The MGS-like domain of the carbamoyl phosphate synthase large chain from Fusobacterium nucleatum subsp. nucleatum poses a problem of mixed chemistry. At this site, a largely hydrophobic helix face and neighboring strands are bordered by polar loops and charged side chains. A binder has to cover the nonpolar surface while making up for the water it strips from the polar groups.

Target sequence: IKIKDYGRVLFTIDDKNKEAALNLAKGFSDVGFSILTTEGTGIYFEEYGLKVKKVGKIDNSDYSVLDAIQNGDVDIVINTTTKGKSSEKDGFRIRRKATEYGVICFTSLDTANALLRVIESMSFRVQTL

Starting binder: MAERFRSFSEFLESPEFQEVLAKFAEELRRRLKGLSDEELDALFESLEEAIRELLRESMGSDSPESREYVEELLEGIIFVVRRVRRRRQ

Modelled complex:
Amino acid sequence: IKIKDYGRVLFTIDDKNKEAALNLAKGFSDVGFSILTTEGTGIYFEEYGLKVKKVGKIDNSDYSVLDAIQNGDVDIVINTTTKGKSSEKDGFRIRRKATEYGVICFTSLDTANALLRVIESMSFRVQTL
Amino acid sequence: MAERFRSFSEFLESPEFQEVLAKFAEELRRRLKGLSDEELDALFESLEEAIRELLRESMGSDSPESREYVEELLEGIIFVVRRVRRRRQ
């Protein structure tokens, strides 16, 4: 039986990265994280069976990813952007806010996957002895 | 001389990097309950040095982007390990 509450991971993912991010989010959920998302990312994840809690987009909601960072409502943010798009500017704002409030922000799915592999190697998510 | 890997993603997939992480994870798995806060911090520092040394050897020079990704990874590892430890008291 696996049930560990390691914390809350917020995914805000550009369209071309959503499939890879879904696989990563499933892994984080399996090891014991609660999954939060922005709306578009959440709709995608829910379509493929992953339960999430959605927050709003920057500049267009009562409670956004920046608010979640400022309020301590997330422990880790995973954000990817498409170069030359508005998502790139949002990524910069998210990274700066995370640094200011001590929230870990991954901007590479590969780096976040390396973290997930460490967690899995430690074998703390399942009673193994 | 020439960099061994052309991207940080290739570095993350390298057997050498995966071995560094595996050794760290195994050390923690065996000893987490018995480590003092100071000993745990020393393990984090040793992991950081091992990763940064390997990155320098593998890519020749650091980019600001690669250094930031390493920091993100280390912060994530520290967060998770400390949370696991608190719950295991």

The binder is an 89-residue helical miniprotein that meets the target with helices 1, 2 and 4. All structures here, and all judgments of whether binding rises, falls or holds, come from computation rather than measurement. Substitutions always refer to the binder, and each candidate is built on and compared with the baseline, the best design so far.

## Candidate 1: I77D

I77D vs. the baseline, in predicted binding: a large advantage to the baseline. I77, on binder helix 4, rests against V118 of the target helix. With aspartate there, the model finds no reliable binding arrangement. The likely cost is twofold: a hydrophobic contact disappears, and a carboxylate faces a surface that cannot replace its water.

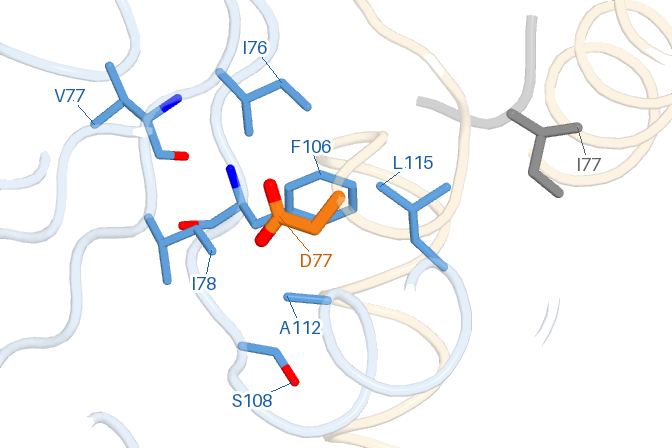
I77D, with the variant overlaid on the earlier pose near target F106, S108 and L115; the old side chain is gray, the new one orange and target residues blue. Throughout, dashed lines are the polar contacts of just the one model drawn; the discussion ignores those that don't recur across predictions.

## Candidate 2: L21W + F79L

Introduced into the binder, L21W + F79L gives a predicted affinity that is badly compromised. In the baseline, L21 on helix 2 touches target V118, while F79 on helix 4 covers target D75, I76 and I104. The variant has no dependable pose. Tryptophan may crowd the first spot and leucine may underfill the second, but their effects cannot be separated.

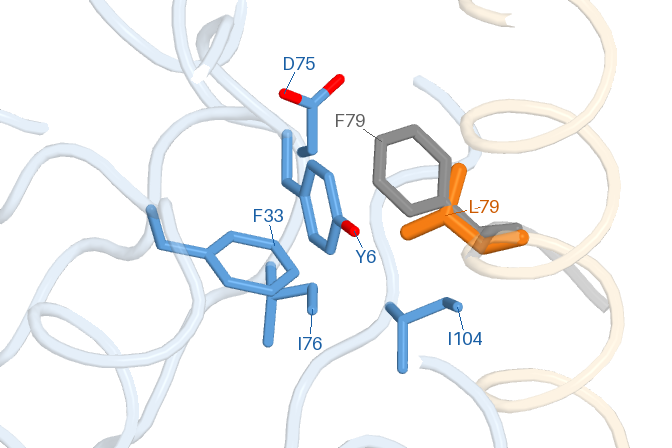
F79L beside target Y6, F33, D75, I76 and I104.

## Candidate 3: Q18V + E72Y

Checked Q18V + E72Y in silico; it looks like a major downgrade. Q18 on helix 2 only grazes target R117, and E72 on helix 4 lies against target F106. A tyrosine might seem a natural neighbor for that ring, yet the variant cannot be placed on the target with confidence. Either substitution could be responsible.

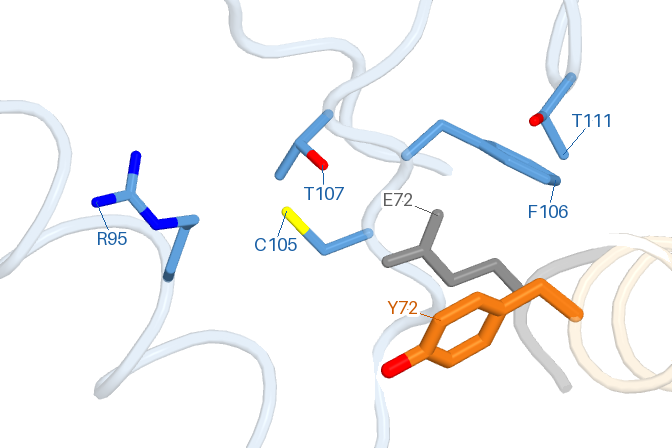
E72Y beside target R95, C105, F106 and T107.

## Candidate 4: F79R

For F79R, the model expects binding to fall sharply. The ring that covers target D75, I76 and I104 becomes a flexible, charged chain, and no trustworthy pose emerges. Although D75 offers an opposite charge, the two isoleucines probably make this spot too nonpolar for arginine.

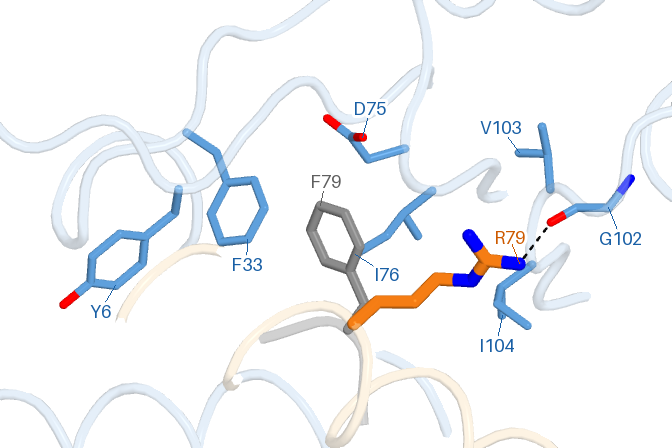
F79R among target D75, I76, G102 and I104.

## Candidate 5: A25Y + R88E

A25Y + R88E vs. the baseline: the predicted advantage goes to the baseline. On helix 2, Y25 keeps alanine's contact with target S121 and reaches M122, which binder V80 now also touches. At the end of helix 4, E88 gives up arginine's faint contact with target K4. The contacts do not explain the decline, and the added ones bring no net benefit.

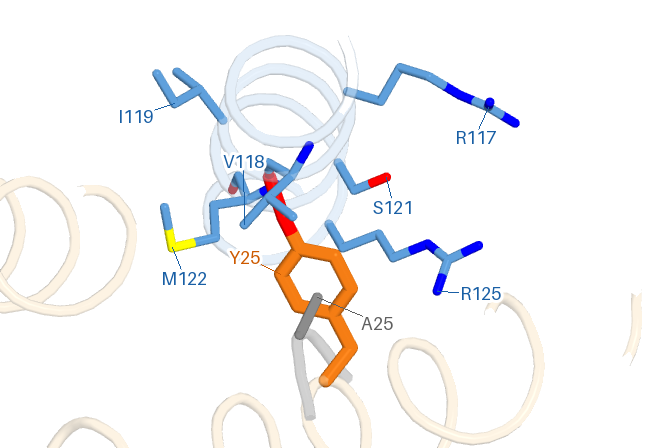
A25Y near target V118, S121, M122 and R125.

## Candidate 6: E72Q

With E72Q in the binder, predicted affinity is improved. Glutamate only leans on target F106. Glutamine keeps that contact, adds C105, and hydrogen-bonds to the backbone of target C105 and T107 and to the T107 side chain. The neutral amide is about the same size as the carboxylate but can donate hydrogen bonds as well as accept them, which plausibly suits the exposed backbone where this strand runs into a loop. E72Q is carried into the baseline.

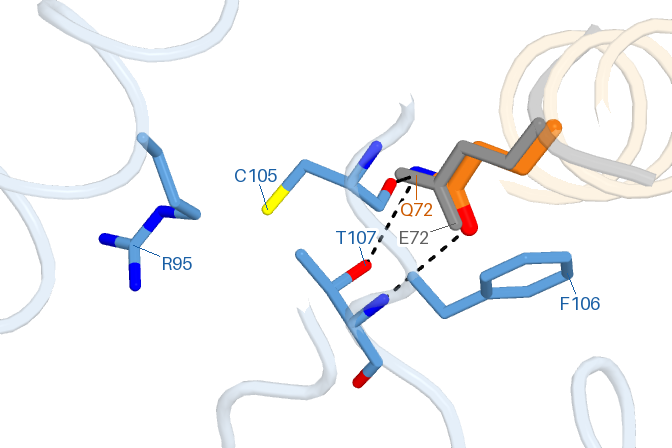
E72Q beside target R95, C105, F106 and T107.

## Candidate 7: R87Q

Checked R87Q in silico; it looks like a wash. Near the end of helix 4, R87 touches target K4 and hydrogen-bonds to the backbone of D5. Glutamine preserves the bond and trades K4 for Y6. Elsewhere, binder F24, R29 and I77 pick up target V118, M122 and L115, respectively, without changing the verdict. The baseline keeps R87.

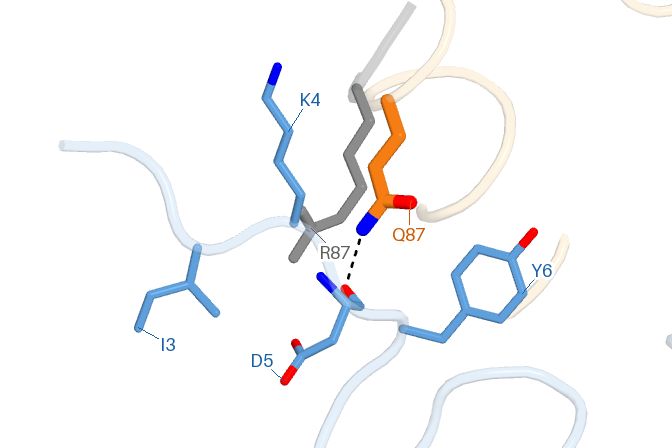
R87Q near target I3, K4, D5 and Y6.

## Candidate 8: A25V

For A25V, the model expects a steep fall in binding. Alanine just brushes target S121 and M122, whereas valine makes no consistent contact, and binder F79 gains target F33. These small changes hardly account for the loss. Branched valine is a poorer helix former than alanine and may disturb helix 2, though that would not explain the earlier decline with A25Y + R88E.

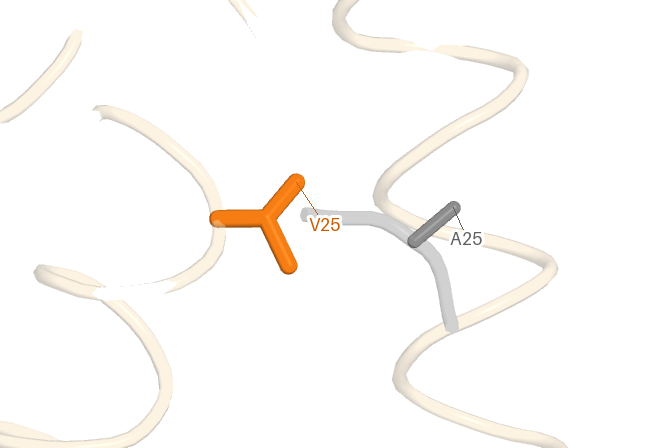
A25V, with the old binder overlaid on the new pose and no target residue near enough to draw.

## Candidate 9: V80A + V84R

V80A + V84R vs. the baseline, in computed binding: advantage to the variant. Both positions lie on helix 4. A80 retains valine's contact with target I119, adds Y6, and hydrogen-bonds to Y6 through its own backbone. Position 84 leaves Y6, as arginine stretches along target M122 and S123 and bonds to the M122 backbone. Binder F79 gains target F33, while R87 loses its bond to target D5.

The smaller residue may let Y6 approach the binder helix, while arginine supplies a donor at the end of the target helix. Neither is tested alone, so the credit belongs to the pair, and both join the baseline.

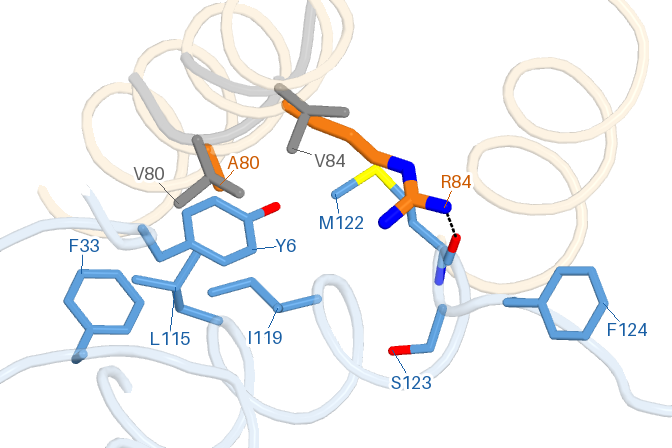
V80A + V84R among target Y6, I119, M122 and S123.

## Candidate 10: F79R

Introduced into the updated baseline, F79R leaves predicted affinity severely compromised. Phenylalanine now spans target F33, D75, I76 and I104. Arginine keeps only I104 and bonds to the backbone of target G102, with no salt bridge to D75. Binder Q72 also loses its bonds to target T107. The new polar contact appears a poor exchange for the ring's coverage.

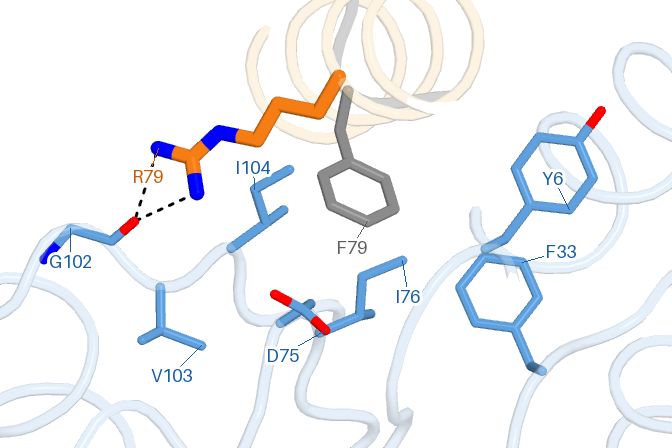
F79R near target F33, D75, I76, G102 and I104.

## Candidate 11: L28F + R29Y

Checked L28F + R29Y in silico; it looks like a big step down. On helix 2, F28 touches target M122 just as leucine does. R29 lies along M122 and bonds to the backbone of target S121, but Y29 gives up both for a contact with target R125. The lost bond or the extra aromatic bulk could be at fault.

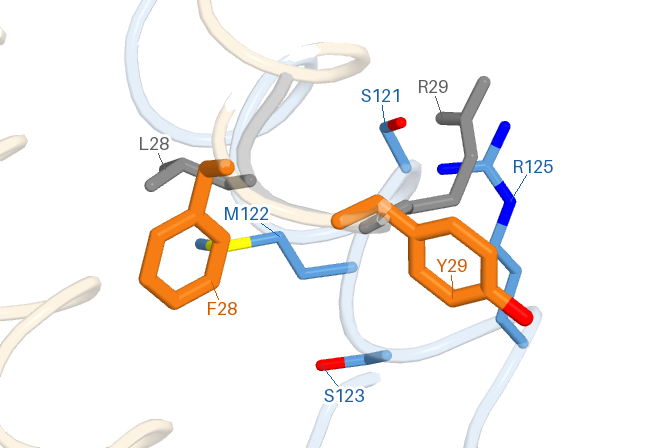
L28F + R29Y beside target S121, M122, S123 and R125.

## Candidate 12: A25V + F79R

For A25V + F79R, the model expects binding to drop far below the baseline. V25 makes fuller contact with target S121 than alanine does. R79 again abandons target F33, D75 and I76, keeping I104 and bonding to the G102 backbone, and binder Q72 loses target C105.

Binder L12 gains target T111, and binder R84 and R87 gain bonds to target Y6 and the D5 backbone, respectively. These additions evidently cannot offset two substitutions that each fare badly alone.

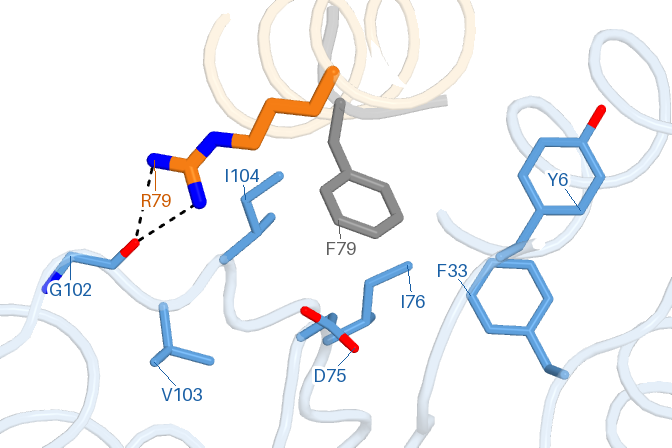
F79R in the double variant, near target F33, D75, I76, G102 and I104.

## Candidate 13: E75Q

E75Q vs. the baseline: a predicted tie. On helix 4, either side chain rests against target I104, suggesting that the contact uses their shared carbon chain and is indifferent to charge. Unlike the same exchange at position 72, this one creates no hydrogen bond to the target. E75 stays.

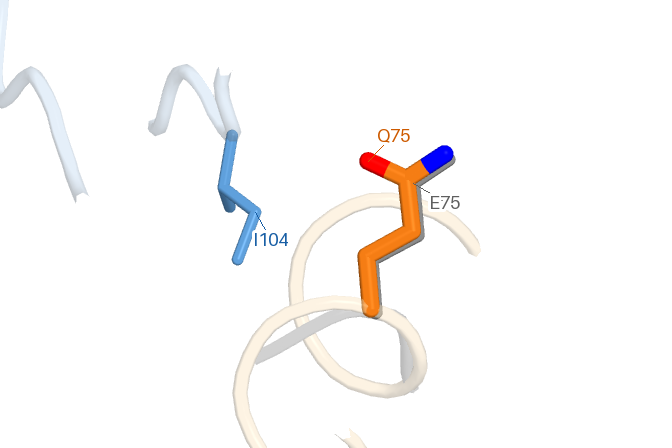
E75Q next to target I104.

## Candidate 14: Q72M

Placed in the binder, Q72M gives a much weaker modelled affinity. Methionine still touches target F106, but loses the contact with C105 and all of glutamine's hydrogen bonds to C105 and T107. Since the side chains are similar in length, the amide seems to be what matters. This fits the weaker prediction with glutamate and is compatible with the poor showing of the tyrosine variant.

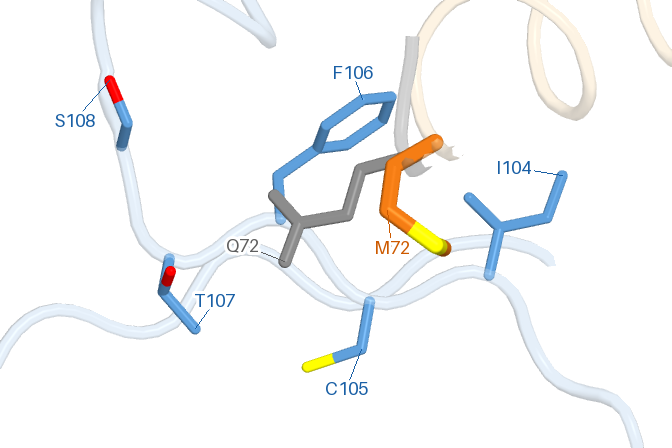
Q72M beside target C105, F106 and T107.

## Candidate 15: S58A + F79R

Checked S58A + F79R in silico; it looks like a severe downgrade. Position 58, on helix 3, has no persistent target contact as serine or alanine. R79 again holds only target I104 and the G102 backbone, and binder Q72 loses its bond to the target T107 side chain. F79R alone produces a large predicted loss, so the effect of S58A remains unclear.

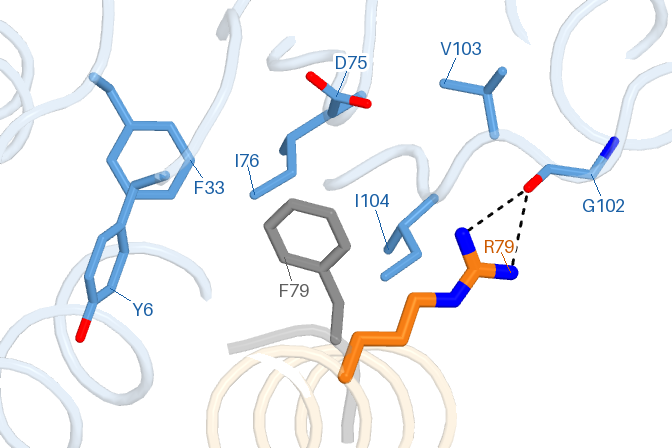
F79R in this pair, near target F33, I76, G102 and I104.

## Candidate 16: G76A + R84A

For G76A + R84A, the model expects binding to fall substantially. On helix 4, glycine scarcely reaches target I104, F106 and L115, while alanine presses against them. A84 loses arginine's contacts with target M122 and S123, including the backbone bond, and merely skims Y6. The binder shifts: S9 and L12 lose target D110, and L21 loses target V118. The added methyl may wedge the partners apart, or removing arginine may release an anchor.

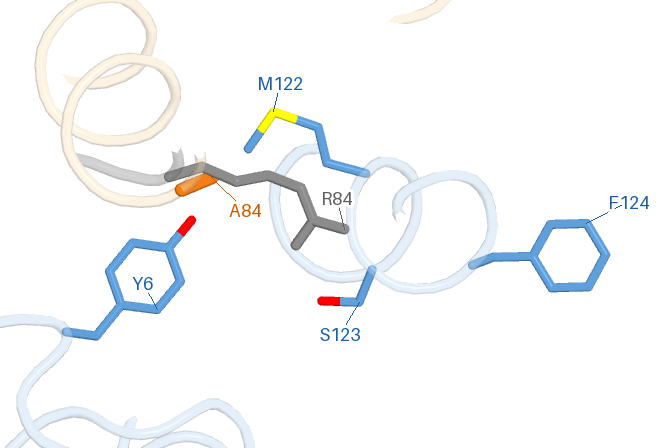
R84A near target Y6, M122, S123 and F124.

## Candidate 17: R87Q

R87Q vs. the present baseline: the prediction is level. Here arginine lies against target Y6, and glutamine exchanges that contact for a bond to the target D5 backbone. As in the earlier background, this peripheral position appears to accept either polar side chain. R87 is retained.

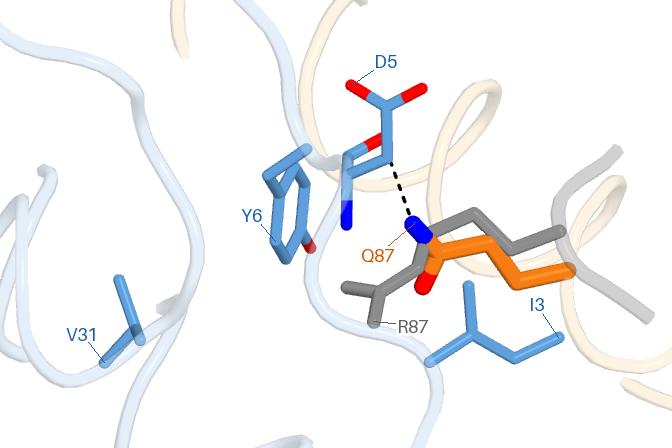
R87Q near target I3, D5, Y6 and V31.

## Candidate 18: R29S + R83M

Introduced together, R29S + R83M weakens predicted affinity. S29 touches target R125 but loses arginine's contact with M122 and its bond to the S121 backbone. On helix 4, M83 still lies against target Y6, but cannot reproduce arginine's bond to the Y6 backbone or its salt bridge with target D75. Binder R84 also slips off target M122. Lost polar links are a plausible cause, though neither substitution is isolated.

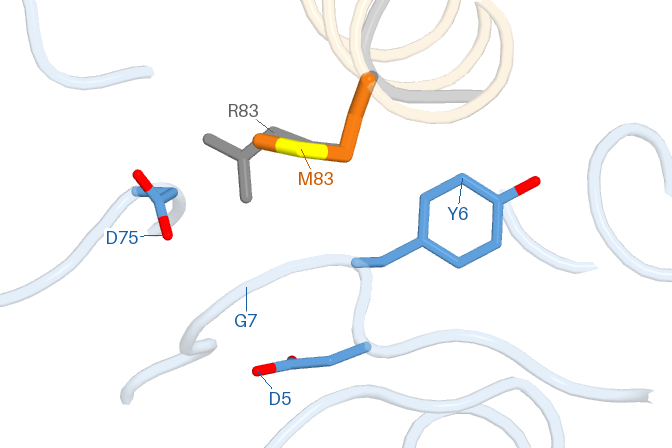
R83M beside target D5, Y6, G7 and D75.

## The resulting design

The best design overall is candidate 9, carrying E72Q + V80A + V84R. Its predicted binding is far better than that of the starting binder, and its interface is modelled with confidence.

Final binder: MAERFRSFSEFLESPEFQEVLAKFAEELRRRLKGLSDEELDALFESLEEAIRELLRESMGSDSPESREYVEQLLEGIIFAVRRRRRRRQ

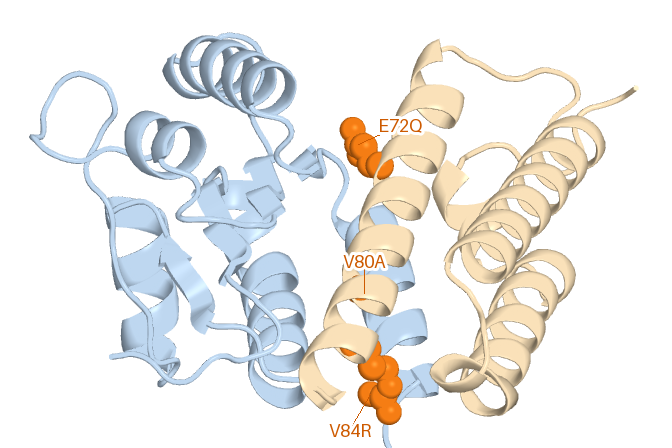
The whole final complex, with the target pale blue, the binder pale orange and the side chains that differ from the start as orange spheres.

## What this target wants

The predictions favor a hydrophobic center carried mainly by binder helix 4. F79 covers target F33, I76 and I104, and I77 meets target V118. Binder L21, L28, L73 and V81 extend the nonpolar cover along the target helix. Around this center, the predictions favor polar groups that reach the target backbone, most clearly the Q72 amide at target C105 and T107.

A small residue at binder position 80 and an arginine at 84 are favored as a pair. Binder R29 and R83, which bond to target S121 and to Y6 and D75, respectively, also seem worth keeping, as do the small A25 and G76. Apart from A25V, the evidence for these positions comes only from combined substitutions. Binder positions 75 and 87 tolerate glutamine without predicted gain.

The predictions argue against aspartate at binder position 77, arginine at 79, methionine at 72 and valine at 25. They also caution against adding bulk just to gain contacts, which repeatedly comes with weaker computed binding.